The binder covers a surface of protein-L-isoaspartate O-methyltransferase from Bacteroidota that spans helices, strands and loops. It is a 92-residue minibinder that lays two helices across this largely nonpolar area. All structures and binding effects here are computed, not measured, and may be mistaken.

Target sequence: MKKGDKVLEIGTGSGYQTCILMELGADVYTIERQESLYNRTIQVLPYMGYNPKFFLGDGSKGIPGNAPYDKIIVTAGAPFVPEIMLKQLKIGGVFVIPVGDEKAQKMVTILRVGENDFERIELDTFRFVPLVGDQAW

Starting binder: EIRVYPEEGAEPTEEQVLEVLRQAYALLDILSEEQLERLEEVMRRVVEKMAEVGAVLQGSSIIEDDNIRVRAEYLEEGDIPVAAPVRIERRR

Co-folded model of the target and the binder:
């Protein structure tokens, strides 16, 4: 990620990741489906000095009006890759989404290598490391 | 590989741990090596700012969500955290 990269974040949530991305120099566009979370976050983040572009709505189709993006990050697990968002990437852009269910998820990374060319990379399945947790509890 | 450890005295749910893992892996795939080296300090700075807002906003209805409350309380105990009471260690 480069300073000034245009980043679409699907799922604003508490805004924690939004703030991290902005501290690292990203120009963040963030969308939240849940109105109660959206209403809190649009007040909290500016009070902290962070002013991303906030949107309330269904993020499953991205935000085409501000496309294209350098990076697209989905923060909640999904059962499949939403292909409509892939076309909102710049060439050279990266799409990142955790795919799976509540028991096991894997990070799926997709690089747009050409106007109609995408390279899909599936990374390791996430897992909890209970051995250390058991000792700590 | 990223490993997540529960903080001493914390009892994170499996869902909270999975949320931390999703956030950590997403950042690993998009950040440069230079940004990854600064990530821990950036996370700490954001956490400190949220703690200040949380302490100021605890007297208001803006911070009534359990997720926000958990983060604010965790921050006041002073380790490098994410949205759950766990500590992240990146394996190099």
């Amino acid at each position: 990620m480069k300073k000034g990269d245009k980043v679409l974040e699907i799922g604003t949530g508490s805004g924690y990741q939004t703030c991290i991305l902005m501290e690292l120099g990203a120009d963040v566009y963030t969308i939240e489906r849940q109105e109660s979370l959206y209403n809190r976050t649009i007040q909290v983040l500016p009070y902290m000095g962070y002013n991303p572009k906030f949107f309330l709505g269904d993020g499953s189709k991205g935000i085409p009006g501000n496309a294209p993006y350098d990076k697209i990050i989905v923060t909640a697990g999904a059962p499949f890759v939403p292909e409509i968002m892939l076309k909102q990437l710049k060439i050279g852009g990266v799409f990142v989404i955790p795919v799976g269910d509540e028991k096991a998820q894997k990070m799926v990374t997709i690089l747009r290598v050409g106007e109609n060319d995408f390279e899909r990379i599936e990374l390791d399945t996430f897992r909890f490391v209970p051995l250390v947790g058991d000792q700590a509890w | 590989e990223i490993r997540v450890y529960p903080e001493e005295g914390a009892e994170p749910t499996e869902e909270q741990v999975l949320e931390v893992l999703r956030q950590a892996y997403a950042l690993l795939d998009i950040l440069s090596e230079e940004q990854l080296e600064r990530l821990e300090e950036v996370m700490r700075r954001v956490v400190e700012k949220m703690a200040e807002v949380g302490a100021v906003l605890q007297g208001s209805s803006i911070i009534e969500d359990d997720n926000i409350r958990v983060r604010a309380e965790y921050l006041e105990e002073g380790d490098i955290p994410v949205a759950a009471p766990v500590r992240i260690e990146r394996r190099r």

Substitutions are always in the binder, and the residues they touch are the target's. Each trial alters the working design, the best so far, which carries on unless a replacement is named.

Trial 1 is I30E+I68A. Binder I30 packs on target K71 and I73 and shares a backbone hydrogen bond with M1; I68 grazes S14 and R40. What is the net effect on binding?

Prediction: A large loss, with no reliable binding pose. A charge may be costly where isoleucine covers nonpolar surface, though A68 could contribute.

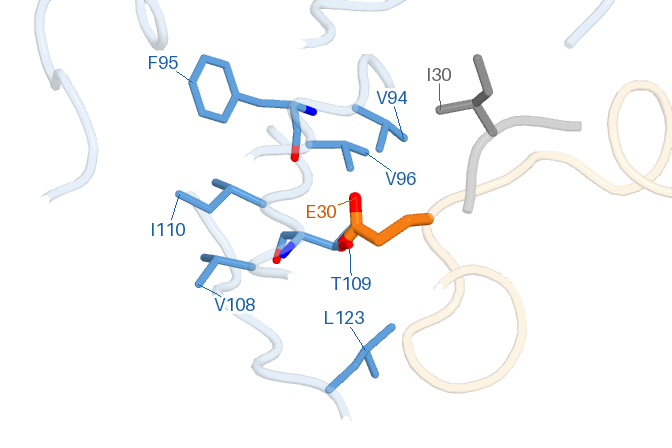
I30E overlaid on the earlier pose near target V94, V96 and T109, with the old side chain gray, the new orange and target residues blue. Dashes in these pictures mark polar contacts in a single prediction; only those that persist from model to model count as bonds in the text.

Trial 2 is L27K+R45E. Binder L27 brushes target I20 and L21, and R45 forms a salt bridge with E23. Is complex formation favored or disfavored?

Prediction: Strongly disfavored, and the binder's placement is uncertain. Lysine beside nonpolar residues and glutamate facing glutamate are both plausible causes.

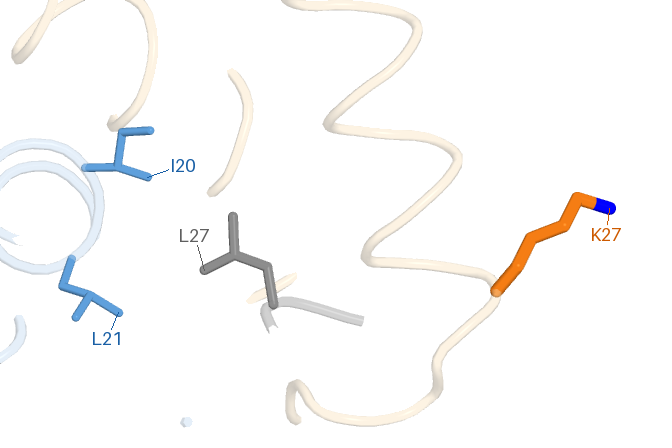
L27K overlaid on the earlier pose, with target I20 and L21.

Trial 3 is Y25F+V56E. Binder Y25 rests on target M107 and F126, and V56 on Y47. Is this variant worse at binding than the working design?

Prediction: Yes, worse. The binder shifts; F25 keeps both partners, but E56 finds none. Glutamate may suit the aromatic neighbor poorly, although the missing hydroxyl could also matter.

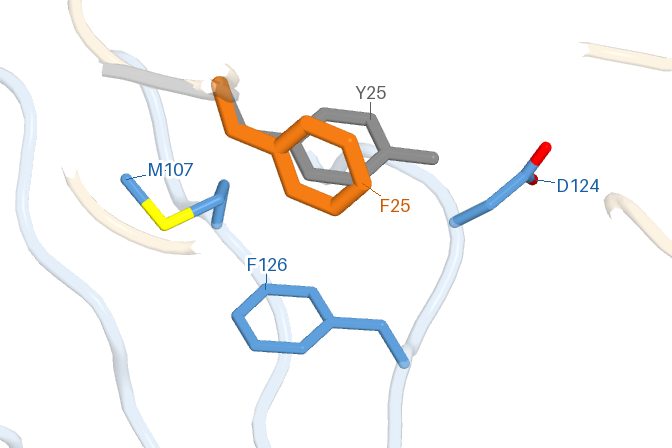
Y25F with target M107, D124 and F126.

Trial 4 is Q35F+Y74F. Binder Q35 packs on target M1 and L24 and hydrogen-bonds to their backbones; Y74 has no lasting contact. Does the variant bind the target less well?

Prediction: Yes, much less well, and no dependable pose emerges. A rigid ring may fit badly at 35, but the substitutions are not separated.

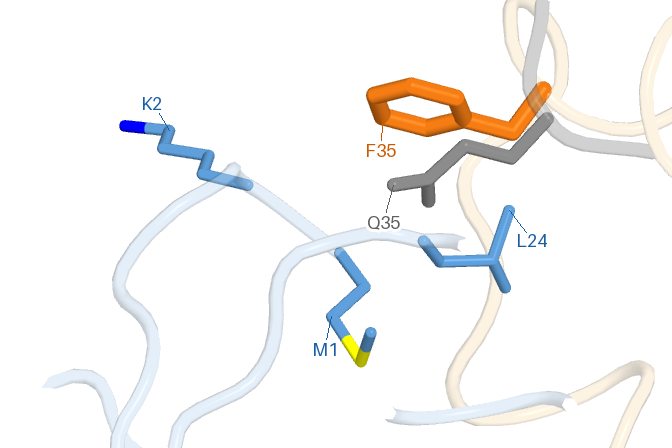
Q35F with target M1, K2 and L24.

Trial 5 is E7Q+M43I. Binder E7 has no regular partner, while M43 lies against target Y16 and I20. Would the variant outcompete the working design?

Prediction: Plausibly not; they look evenly matched. Despite a shifted pose, I43 keeps both contacts and Q7 stays free. Either nonpolar side chain seems adequate at 43.

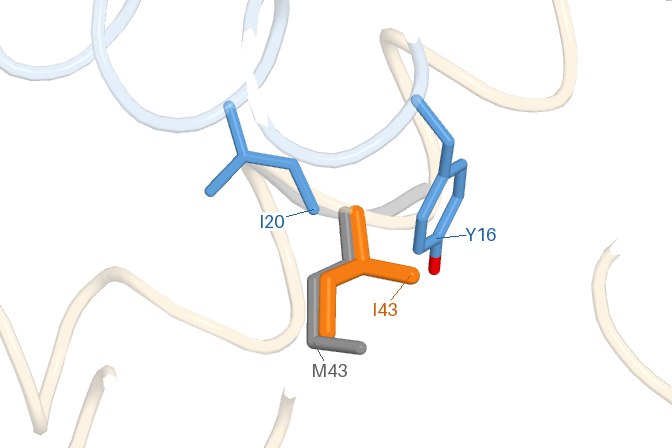
M43I with target Y16 and I20.

Trial 6 is M50Y+V53L. Binder M50 packs on target Y16 and M48, and V53 on Y47 and M48. Does this improve, impair or maintain binding?

Prediction: It likely improves binding, and this becomes the working design. In an adjusted pose, the binder's Y50 retains the packing and adds hydrogen bonds to the backbone of target S14 and Y16, while L53 reaches V44 and Y47. Tyrosine's combination of ring and hydroxyl may suit this spot, though leucine could share the credit.

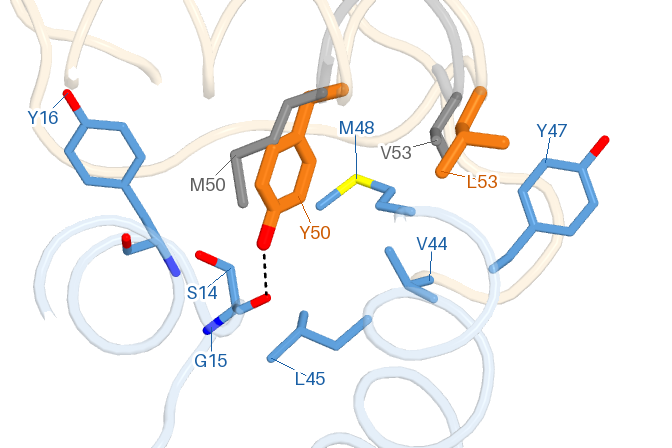
M50Y+V53L with target S14, Y16, V44, Y47 and M48.

Trial 7 is R38M+V56I. Binder R38 leans on target L24, and V56 now lacks a steady partner. What is the net effect?

Prediction: Essentially none. M38 only skims L24 and I56 only skims Y47, so both probably remain too peripheral to matter much.

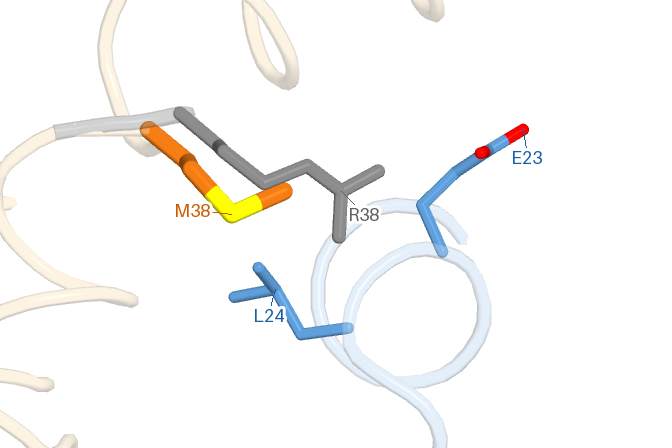
R38M with target E23 and L24.

Trial 8 is D29L+L31Q. Binder D29 hydrogen-bonds to target T109 and touches L123; L31 packs on M1 and L24. Is association favored or disfavored?

Prediction: Disfavored. The binder moves, and L29 takes up the M1, K71 and I73 contacts seen earlier for I30, while Q31 scarcely reaches M1. Exchanging polar and nonpolar character here may pull the helix out of register.

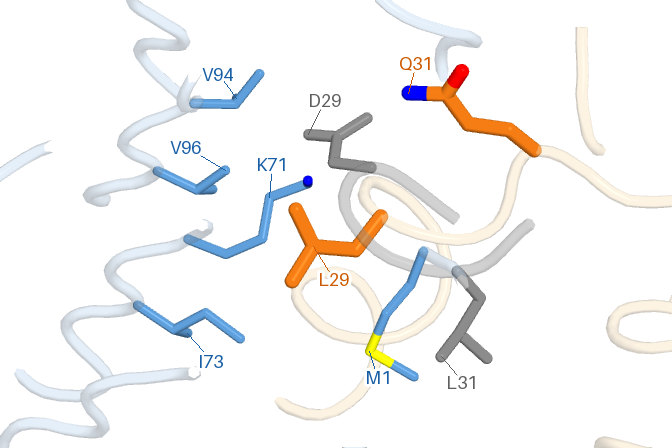
D29L+L31Q, the old binder overlaid on the new pose, with target M1, K71 and I73.

Trial 9 is Q35W+K49Y. Binder Q35 holds target M1 and L24. K49 forms a salt bridge with E23, and packs and hydrogen-bonds with target M48 and Y50. Is this variant the worse binder?

Prediction: Yes, far worse, with no trustworthy pose. A ring at 35 again accompanies a large loss, though removing the lysine's charge may add to it.

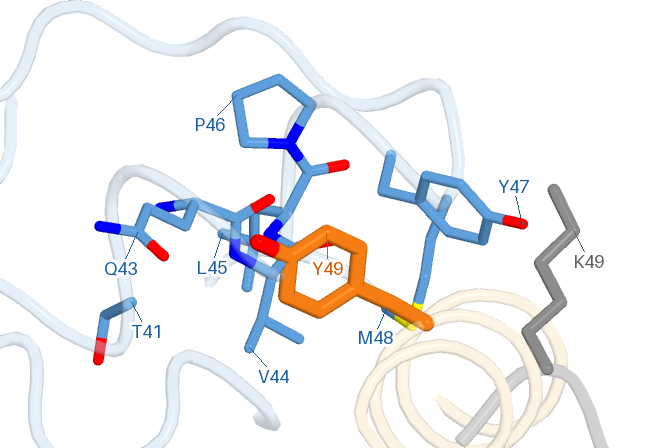
K49Y overlaid on the earlier pose, with target V44, Y47 and M48.

Trial 10 is E14A+V42I. Binder E14 lies on target F128, and V42 on I20, E23 and L24. Is the variant worse at binding the target?

Prediction: Yes, it is worse. A14 hardly reaches F128 and W137. I42 keeps its partners, but binder Q35 and R38 lose contacts around L24. Alanine may be too short, or isoleucine may crowd its neighbors.

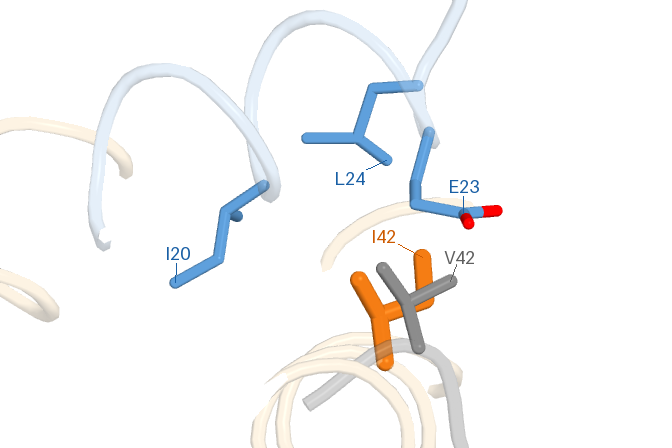
V42I with target I20, E23 and L24.

Trial 11 is Y74K+L75E. Binder Y74 now packs on target R40 and hydrogen-bonds to it through the backbone; L75 brushes R40. Would the variant win a competition for the target?

Prediction: No, it would plausibly lose. The pose changes and neither new residue holds a contact. Two charges may unsettle this strand's fit beside the arginine.

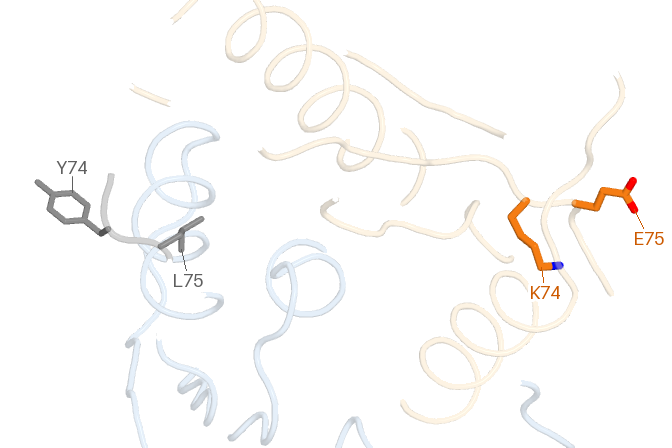
Y74K+L75E, the old binder overlaid on the new pose, with no target residue near enough to draw.

Trial 12 is E14D+K49Y. Binder E14 touches target F128, and K49 engages target E23, M48 and Y50. Is binding improved, impaired or maintained?

Prediction: Likely impaired. D14 falls short of F128, and Y49 keeps the packing without the salt bridge or hydrogen bonds; either could be responsible. Since Y49 permits a pose here, W35 looks the likelier reason trial 9 has none.

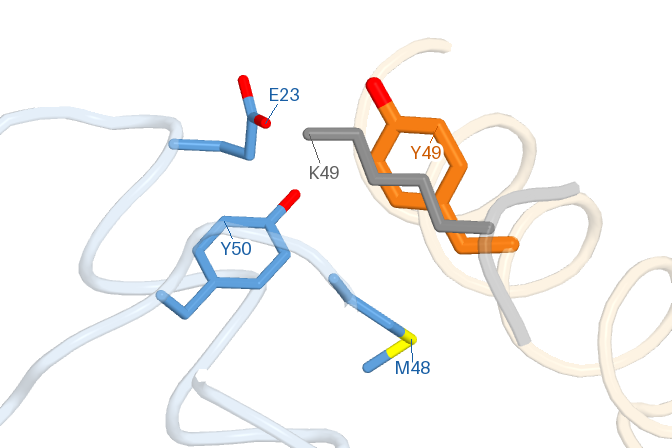
K49Y with target E23, M48 and Y50.

Trial 13 is D29E+Q35M. Binder D29 contacts target T109 and L123, and Q35 hydrogen-bonds to the backbone of M1 and L24. What is the net effect on binding?

Prediction: A large gain, making this the working design. E29 hydrogen-bonds to T109 and packs against it. M35 gives up the hydrogen bonds but packs on M1, K2 and L24. As the pose shifts, binder I2 gains packing on target F126 and a backbone hydrogen bond with R127. Flexible methionine may fit where rings do not, and glutamate's extra reach may help too.

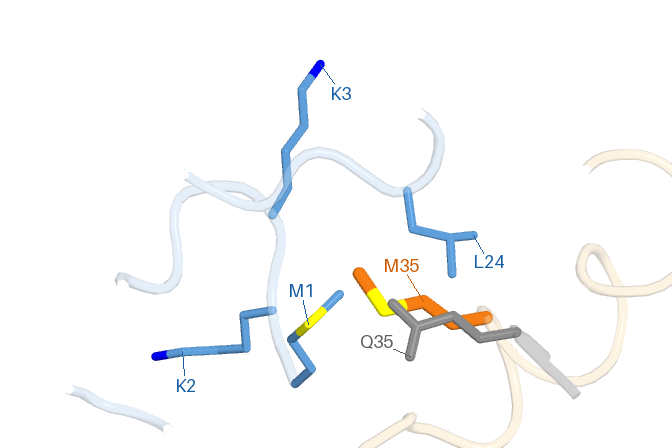
Q35M with target M1, K2, K3 and L24.

Trial 14 is I30K+P85Q. Binder I30 contacts target M1, K71 and I73; P85 packs on Y16 and makes a backbone hydrogen bond to it. Is the complex favored or disfavored?

Prediction: Heavily disfavored, leaving no convincing pose. Both charges tried at 30 accompany large losses, suggesting a nonpolar preference, but losing proline's rigidity could also count.

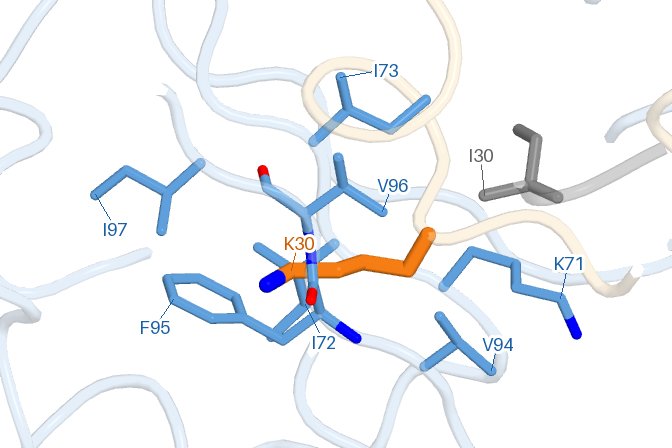
I30K overlaid on the earlier pose, with target K71, I73 and V96.

Trial 15 is L39K+V42I. Binder L39 grazes target I20 and L24, and V42 packs on I20, E23 and L24. Is this a worse binder than the working design?

Prediction: Yes, much worse. K39 makes no stable contact, and I42 keeps its partners while binder R38 again leaves L24. Crowding by isoleucine is possible, and lysine may disturb the nonpolar packing further.

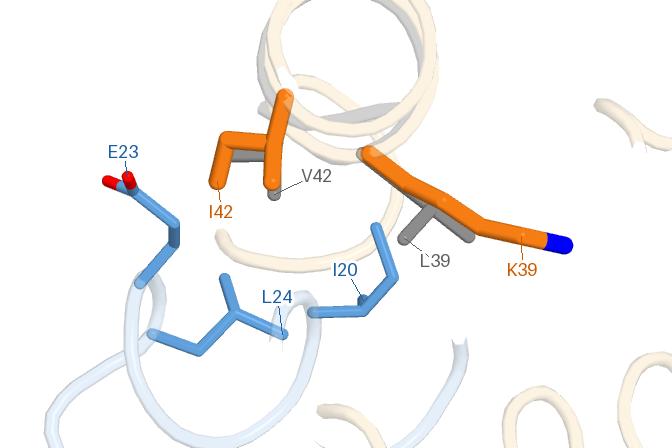
L39K+V42I with target I20, E23 and L24.

Trial 16 is A26D+V82L. Binder A26 lightly touches target Q17, I73, V96 and M107; V82 packs on S14 and Y16. Does the variant bind less well?

Prediction: Yes, by a wide margin. The binder shifts, D26 presses on I73, L82 loses contact, and binder I2 releases F126 and R127. A charge in tight, mostly nonpolar surroundings is a plausible cause, as is extra bulk at 82.

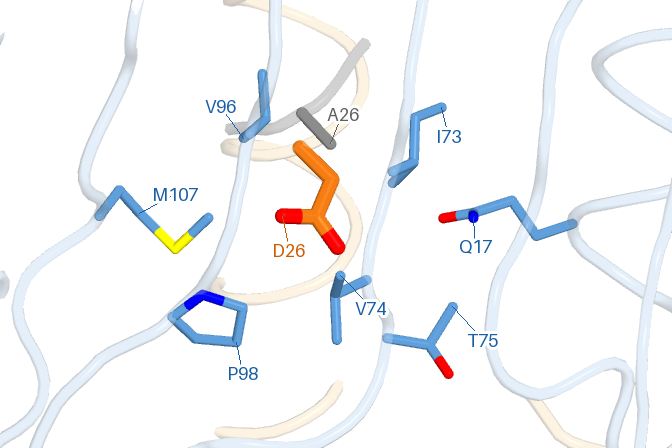
A26D with target Q17, I73, V96 and M107.

Trial 17 is I30L+E77Q. Binder I30 sits against target M1, K71 and I73; E77 makes a salt bridge and a backbone hydrogen bond with R40. Would the variant outcompete the working design?

Prediction: No, it would plausibly lose by far. L30 keeps its contacts and adds V96, but Q77 lets go of R40, and the binder's N-terminal segment trades F126, R127 and V129 for A136 and W137. The missing salt bridge may matter, though local contacts do not explain that rearrangement.

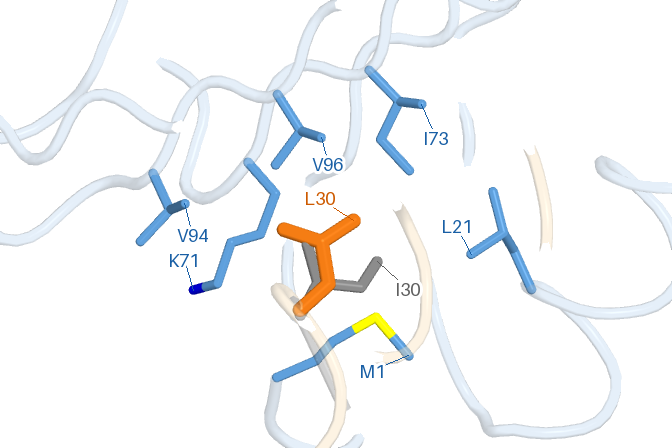
I30L with target M1, K71, I73 and V96.

Trial 18 is M35Q+D66S. Binder M35 packs on target M1, K2 and L24, and D66 sits near the like-charged D124. Does this improve, impair or maintain binding?

Prediction: It likely impairs binding greatly. Q35 regains its hydrogen bonds but loses K2, S66 has no partner, and the N-terminal segment again moves toward W137. Since removing a repulsion would normally help, the loss points toward methionine's value, without isolating it.

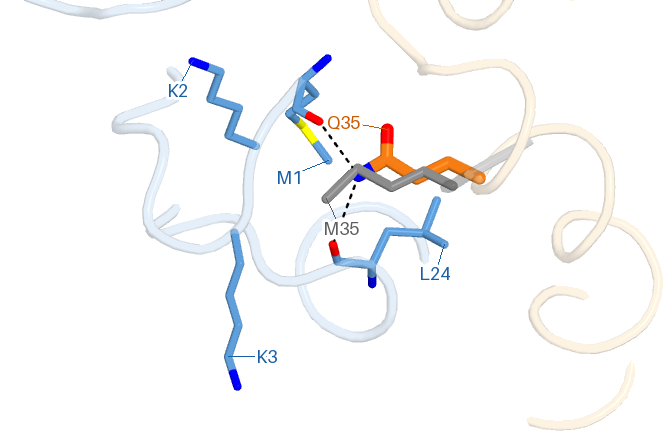
M35Q with target M1, K2, K3 and L24.

The best design overall comes from trial 13 and carries D29E+Q35M+M50Y+V53L. It is predicted to bind far better than the start, with a confidently modelled interface.

Final binder: EIRVYPEEGAEPTEEQVLEVLRQAYALLEILSEEMLERLEEVMRRVVEKYAELGAVLQGSSIIEDDNIRVRAEYLEEGDIPVAAPVRIERRR

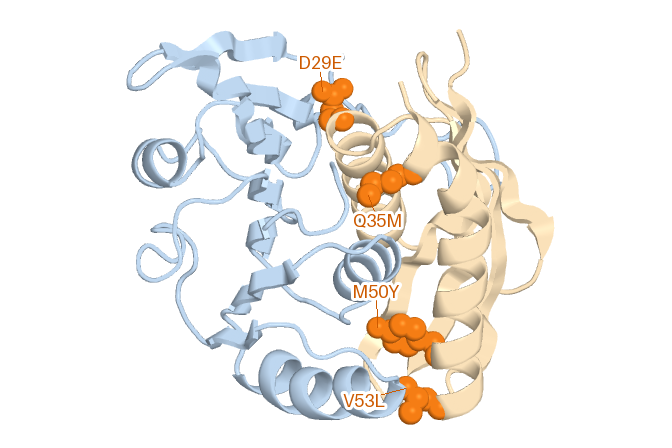
The whole final complex, target pale blue and binder pale orange, with side chains that differ from the start as orange spheres.

The predictions favor a continuous nonpolar face on the binder. Its V42, M43 and V46 cover the target helix bearing Y16, I20 and L24, with isoleucine tolerated at 43. Its I2, V17, L18, L21 and Y25 cover target F126 and F128, and I30 rests on K71 and I73. Flexible M35 against target M1, K2 and L24 is favored together with E29 at T109, as is binder Y50, hydrogen-bonded to the S14 and Y16 backbone, together with L53.

Around that face, the predictions favor keeping binder R22 at target T75 and Q105, R45 opposite E23, E77 opposite R40, K49 beside M48, and a long side chain at 14. They discourage charges at binder 26, 27, 30 and 39, aromatic rings at 35, and extra bulk at 42 or 82. Because every trial pairs two substitutions, each of these preferences remains an inference.